The target is an XRE-family transcriptional regulator from Burkholderiaceae. The site lies mainly on its C-terminal helices, where nonpolar residues are flanked by charged ones.

Target sequence: MSAEQKLAEQLGKTLARARLAAGYAQELVAEHIGVNAETISRFERGAVLPTLPRLVELAELYQVPVSTLLRRSSPRAIDLAEELADKLSHLNDADRLWVSQWLTELCERLRQSAAGGRTAKKPHR

Starting minibinder, 91 residues in two helices: SKVAMLEGEVHLLEIEILTLIVQYALKADVIKDQIREAKESGDKKEAERLKRQLAALRKKYARLIEAKEEEESEVEEELIAAMDPVVRADR

Computed backbone of the complex, before any changes:
Amino acid sequence: MSAEQKLAEQLGKTLARARLAAGYAQELVAEHIGVNAETISRFERGAVLPTLPRLVELAELYQVPVSTLLRRSSPRAIDLAEELADKLSHLNDADRLWVSQWLTELCERLRQSAAGGRTAKKPHR
Amino acid sequence: SKVAMLEGEVHLLEIEILTLIVQYALKADVIKDQIREAKESGDKKEAERLKRQLAALRKKYARLIEAKEEEESEVEEELIAAMDPVVRADR
């Protein structure tokens, strides 16, 4: 799969989620930006890559930055992990220990909250 | 409901990916510190061994994260279809 096709598919999923999170039907989005609903559907399936002006219009409507839409479609999480490792390596020993412990606890709490479902509303720990 | 269930699955997968990111970063930081110490002591053989260990760790976590990202993408497709049947019709 070409890089353009992969970008179109990933961007399409990001656009669909942003639209649904903002509470819009495809028809309403199409009306706002002056296209038919089929065009919105094609963007969201990755069949057509929106032009930059179209992407800006959609980003403004959904109230998300264009850079956020593109970032979610492109950067690999392992590269973010490497950036985090680099930031840790620039801390002194005391700060590294404190940050490492905090990150470990944060991840554990998030995992427990998600796995419990209702514990997000009634924590017992 | 199906939408609520799928939203929960996406949320859990995002937390699992974050956990893998943090786990890699913490383990990699330890190895990078060990590499620095080996270089400072002039132990080039140990430094090279540790660099290979770091590369293997990165490869392992890249595969783990990619597998979770693929799983998340599949659930996100189901979620989008469940929230908006019109998007589903062109698949």

All structures and outcomes here are predicted, and none rests on a binding measurement. Each step compares a variant with the incumbent, the best design so far. Residues belong to the binder unless assigned to the target.

## Step 1: Glu77Tyr

Glu77, on helix 2, has no stable target contact. With Glu77Tyr, the binder is predicted to grip the target about the same, and the incumbent stays. The tyrosine rests against target Lys13 while Ile15 loses target Arg111, possibly an even trade.

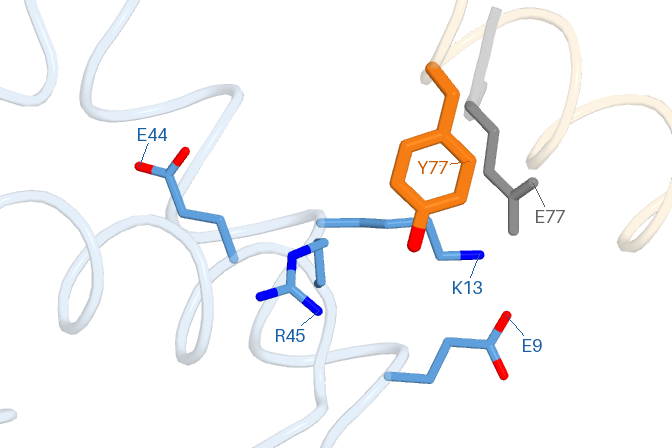
Glu77Tyr near target Lys13 and Arg45, with the old side chain gray, the new one orange and target residues blue. Dashes in these pictures mark polar contacts in a single prediction; some don't hold up in repeat predictions, and the text doesn't count them.

## Step 2: Arg58Glu+Glu69His+Glu76Leu

On helix 2, Arg58 meets target Ile78 and forms salt bridges with target Asp79 and Glu82, despite nearby target Arg76. Glu69 and Glu76 graze target Ala77 and Arg17, respectively. Predicted affinity for this variant falls sharply, and it is dropped. No reliable bound arrangement emerges. Placing an acid beside two target acids is a plausible cause, though the replacements are not tested separately.

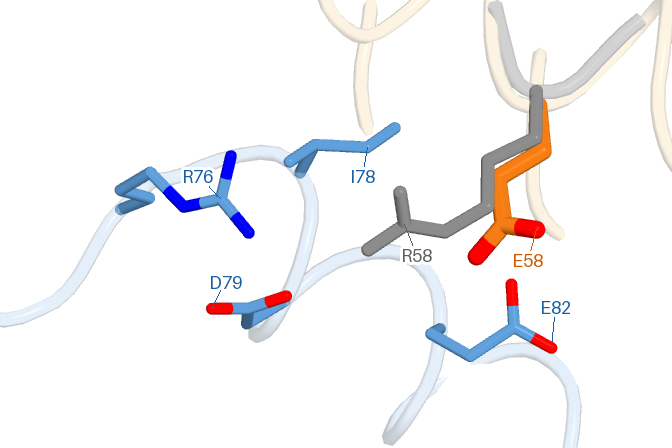
Arg58Glu, overlaid on the earlier pose, with target Arg76, Ile78, Asp79 and Glu82.

## Step 3: Glu69His+Met83Leu

Glu69 skims target Ala77, and Met83, farther along helix 2, lies against target Leu20. The pair likely makes the binder neither tighter nor looser, and is not kept. Both contacts persist, suggesting that leucine supplies much the same nonpolar surface as methionine.

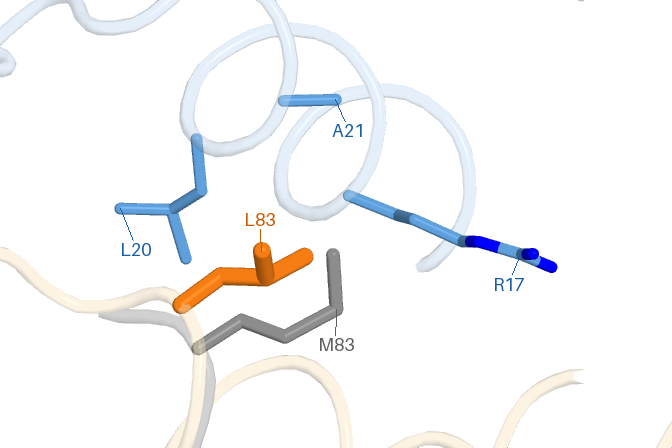
Met83Leu with target Arg17, Leu20 and Ala21.

## Step 4: Glu16Asp+Leu26Thr+Asp90Asn

On helix 1, Glu16 has no lasting partner and Leu26 touches target Ser100. Asp90, on helix 2, is unengaged. In short, binding is likely better, and this variant becomes the incumbent. Asp16 forms a salt bridge with target Arg111, Thr26 keeps target Ser100, and Asn90 remains free. Leu12 also gains target Arg111, Ala114 and Ala115. The shorter acid may align better with the arginine, but its share of the gain is unknown.

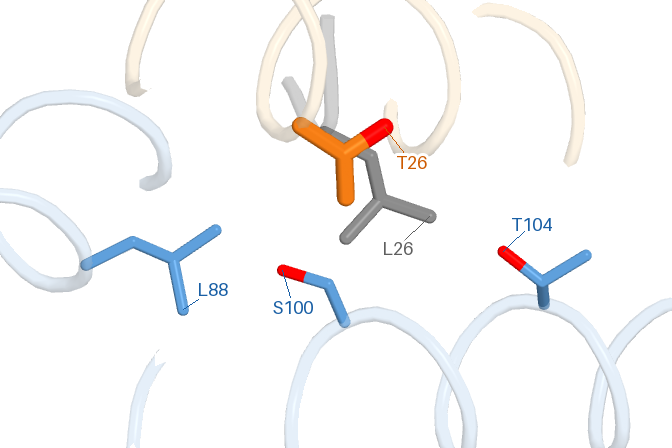
Leu26Thr with target Leu88, Ser100 and Thr104.

## Step 5: Ala25Leu+Asp33Trp+Ala62Leu

On helix 1, Ala25 sits against target Leu84 and Ala85, and Asp33 pairs with target Arg96 near target Asp93. Ala62, on helix 2, touches target Ile78. With these replacements, the modelled grip is far worse, and the incumbent stands. The binder cannot be placed with confidence. All three side chains grow, so crowding may hold the helices off the target.

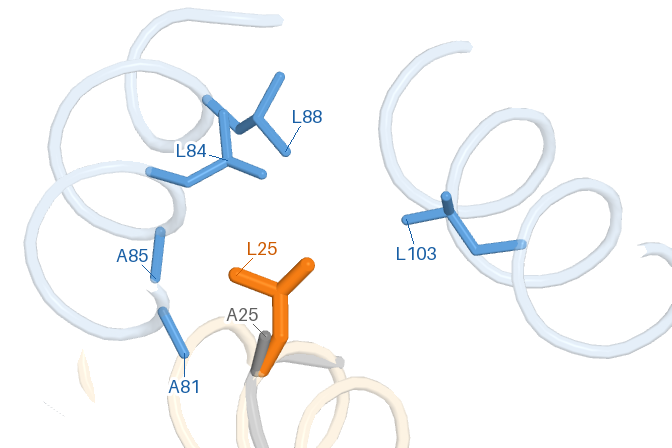
Ala25Leu with target Ala81, Leu84, Ala85, Leu88 and Leu103.

## Step 6: Tyr24Phe+Ala25Asn+Arg91Gln

Tyr24 lies across target Ile78, Ala81 and Glu82, hydrogen-bonding to the last. Ala25 meets target Leu84 and Ala85, while terminal Arg91 has no regular partner. Predicted affinity drops steeply, and the variant is discarded. Without a dependable model of the complex, two possibilities remain unresolved: the missing tyrosine hydroxyl may matter, or a polar amide may fit poorly among nonpolar residues.

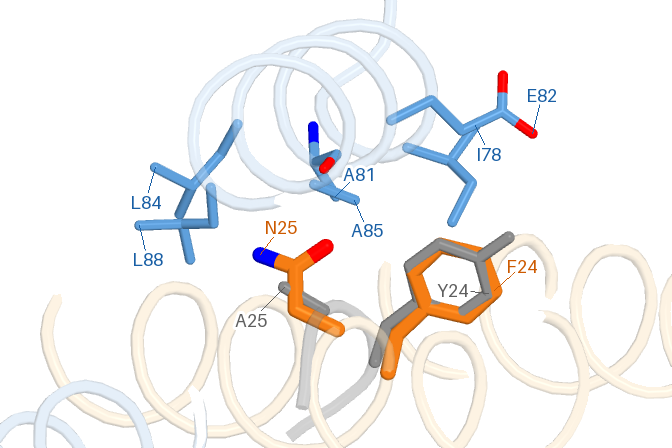
Tyr24Phe+Ala25Asn with target Ala81, Glu82, Leu84 and Ala85.

## Step 7: Arg91Pro

Arg91 lies just beyond helix 2, without a persistent contact. Arg91Pro likely leaves the binder neither tighter nor looser than the incumbent, which is retained. Proline is equally unengaged, although Lys32 adds packing against target Asp86. The terminus appears to contribute little.

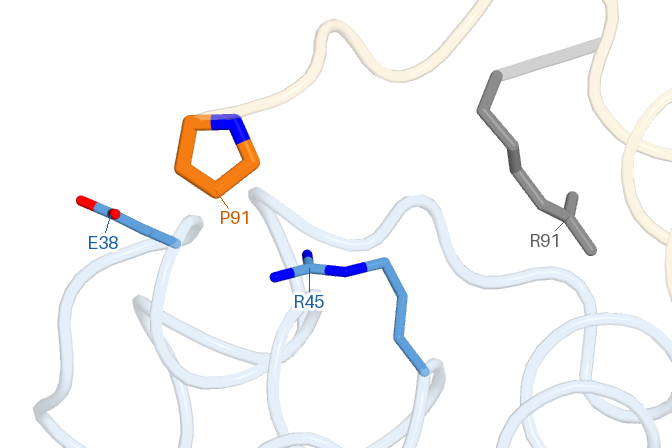
Arg91Pro, with the old binder overlaid on the new pose, and target Glu38 and Arg45.

## Step 8: Asp33Val

Asp33 forms a salt bridge with target Arg96 but sits near the like-charged target Asp93. The verdict on Asp33Val is likely better binding, and it is carried forward. Valine settles against target Ser89, Lys32 adds packing with target Asp86, and Arg36 is no longer close to target Arg96. New packing and reduced charge repulsion apparently outweigh the lost bridge.

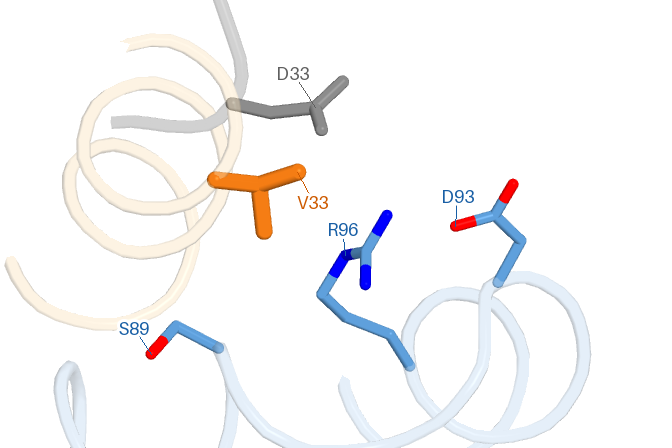
Asp33Val with target Ser89, Asp93 and Arg96.

## Step 9: Asp29Trp+Ala62Ile+Glu72Trp

Asp29, on helix 1, contacts target Ala85, Leu88, Ser89 and Arg96. On helix 2, Ala62 meets target Ile78 and Glu72 brushes target Arg72. With these replacements, the binder is expected to grip worse, so none is kept. Trp29 and Ile62 retain the same partners, and Trp72 finds none. Lys32 loses target Ser89, and Arg36 again approaches target Arg96, suggesting that added bulk disturbs neighboring side chains.

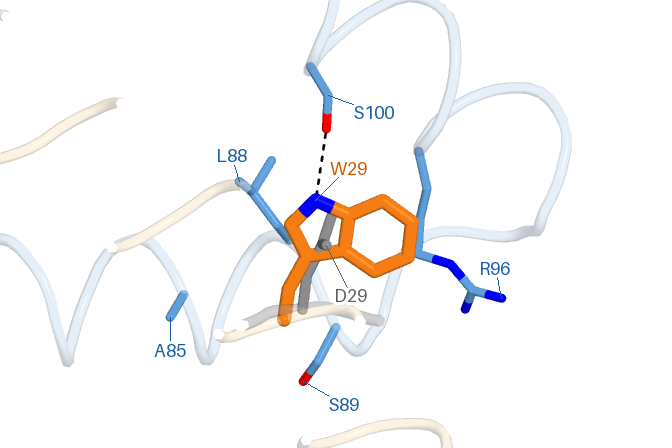
Asp29Trp with target Ala85, Leu88, Ser89 and Arg96.

## Step 10: Leu12Trp+Leu18Val+Val22Leu

Along helix 1, Leu12 touches target Ala114 and Ala115, Leu18 target Cys107, and Val22 target Leu103 and Cys107. Predicted affinity goes down, and the incumbent remains. Trp12 keeps only target Ala114, Val18 loses contact, and Leu22 holds its partners. Ile15 also loses target Arg111. Thinner packing may explain the decline, despite a new salt bridge from Asp29 to target Arg96.

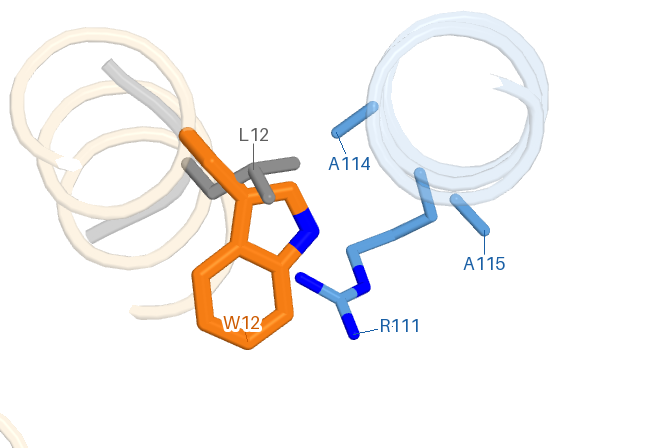
Leu12Trp with target Arg111, Ala114 and Ala115.

## Step 11: Asp29Ala+Val87Lys

Asp29 lies against target Ala85, Leu88, Ser89 and Arg96, while Val87, late in helix 2, just reaches target Gly23. The pair likely makes a tighter binder, which becomes the incumbent. The pose shifts, Ala29 keeps all its partners except target Arg96, and Lys87 has no stable contact. A small, helix-favoring residue may suit this partly nonpolar patch better than a carboxylate, although neither replacement is tested alone.

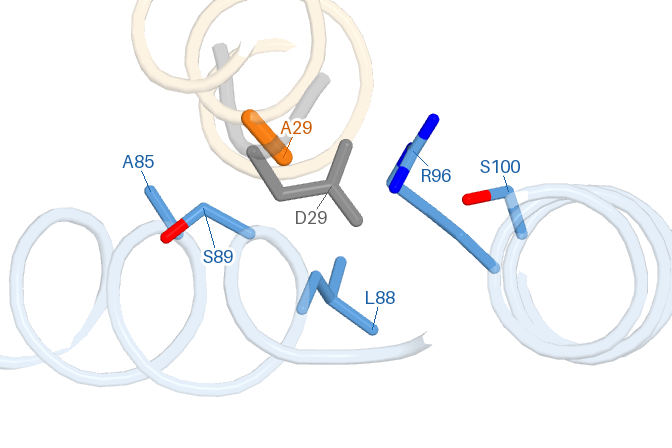
Asp29Ala with target Ala85, Leu88, Ser89 and Arg96.

## Step 12: Lys32Arg+Val33Tyr

Lys32, on helix 1, bridges to target Glu82 and Asp86 and lies along target Ala85 and Ser89. Val33 also meets that serine. In brief, binding is likely worse, and the pair is set aside. Arg32 reproduces the lysine's contacts and Arg58 adds packing with target Glu82, but Tyr33 only grazes target Ser89. The ring may fit less snugly than valine.

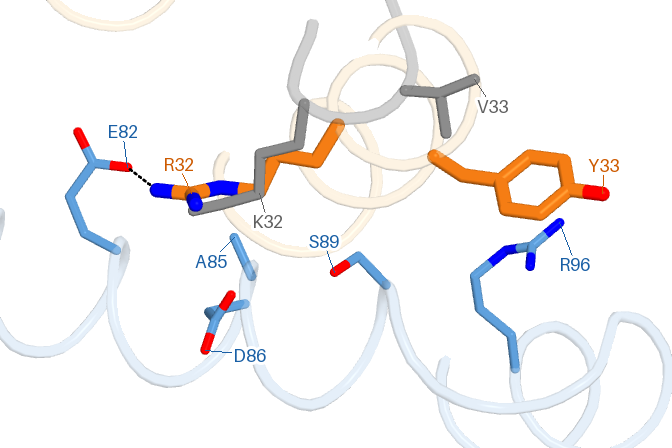
Lys32Arg+Val33Tyr with target Glu82, Ala85, Asp86 and Ser89.

## Step 13: Ala25Phe+Ala28Ile

Ala25 faces target Leu84 and Ala85, and Ala28, a turn away, lightly touches target Ala85. With both replaced, the computed grip is far worse, and the variant is dropped. Phe25 reaches target Ala81, Ala85, Leu88 and Leu103, and Ile28 meets target Glu82 and Ala85. Helix 2 gains some contacts, but Ala62 loses target Ile78, Ile65 loses target Ala77, and the bridge from Lys32 to target Glu82 breaks. The larger residues may act as a wedge.

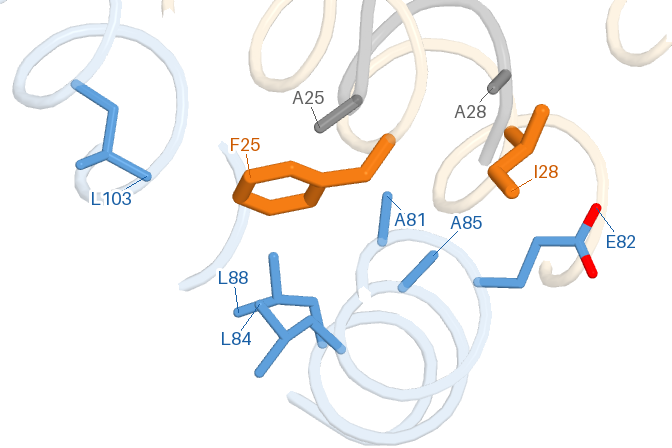
Ala25Phe+Ala28Ile with target Ala81, Glu82, Leu84, Ala85, Leu88 and Leu103.

## Step 14: Leu18Lys

Leu18 rests against target Cys107. Predicted affinity for the Leu18Lys variant goes down, so leucine stays. Lysine scarcely reaches the cysteine. Gains elsewhere, from Leu12, Ser73 and Glu76 to target Arg111, Lys13 and Arg17 respectively, do not compensate, suggesting that nonpolar packing at position 18 matters.

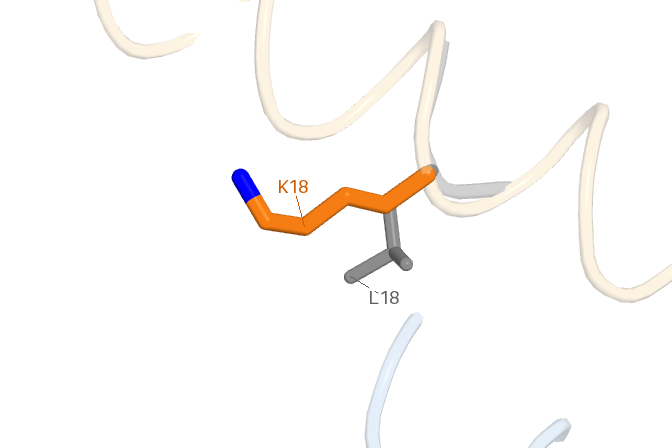
Leu18Lys, with the old binder overlaid on the new pose and no target residue near enough to draw.

## Step 15: Lys32Ile

Lys32 pairs with target Glu82 and Asp86 and contacts target Ala85 and Ser89. Lys32Ile likely makes binding neither tighter nor looser, and is not adopted. Isoleucine gives up both salt bridges but keeps the alanine and serine, while Leu12 and Arg58 gain packing with target Arg111 and Glu82, respectively. The bridges may be worth little, or the new packing may offset their loss.

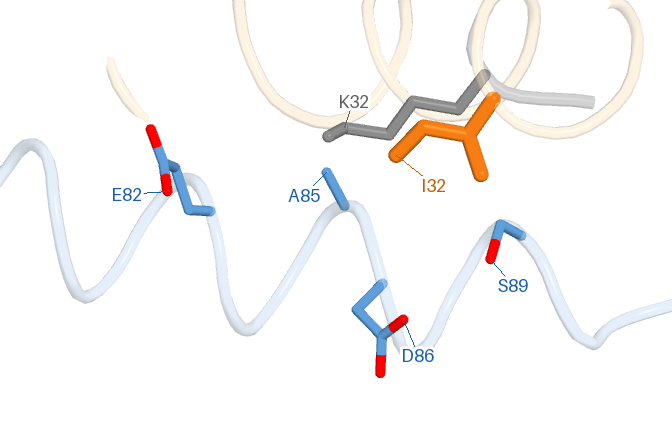
Lys32Ile with target Glu82, Ala85, Asp86 and Ser89.

## Step 16: Leu12Val+Ile80Leu

Leu12 touches target Ala114, and Ile80, on helix 2, touches the target's loop residue Pro65. The upshot is likely no change in binding, and the incumbent holds. Val12 switches to target Arg111 and Leu80 loses its contact, so these outlying positions appear tolerant of similar side chains.

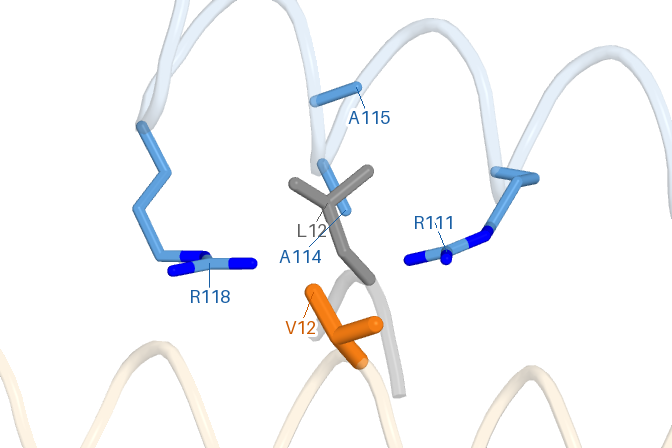
Leu12Val with target Arg111, Ala114, Ala115 and Arg118.

## The best design

The step 11 variant ranks best, with predicted binding far better than the start. It carries Glu16Asp+Leu26Thr+Asp29Ala+Asp33Val+Val87Lys+Asp90Asn.

Final sequence: SKVAMLEGEVHLLEIDILTLIVQYATKAAVIKVQIREAKESGDKKEAERLKRQLAALRKKYARLIEAKEEEESEVEEELIAAMDPVKRANR

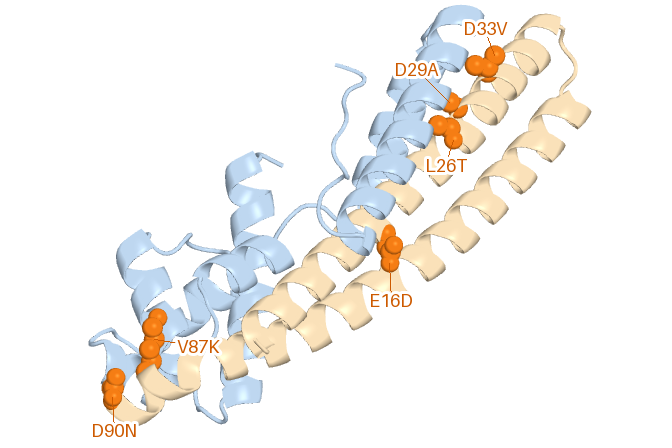
The final complex, with the target pale blue, the binder pale orange and side chains differing from the start as orange spheres.

The predictions favor a close-fitting, largely nonpolar face on helix 1. Ile15, Leu18, Ile21 and Val22 supply aliphatic packing, Tyr24 hydrogen-bonds to target Glu82, and compact Ala25, Ala29 and Val33 follow the target from Leu84 to Ser89. Single replacements support leucine over lysine at 18 and valine over aspartate at 33, while 32 accepts lysine or isoleucine. Other preferences are inferred from combined replacements or contacts alone.

On helix 2, Ala62 and Ile65 cover target Ile78. Complementary charges flank the core, with Asp16 facing target Arg111 and Arg58 facing target Asp79 and Glu82. The predictions disfavor variants that enlarge Ala25 or Ala62, put aromatic rings at 29 or 33, shorten or charge Leu18, or reverse the charge of Arg58.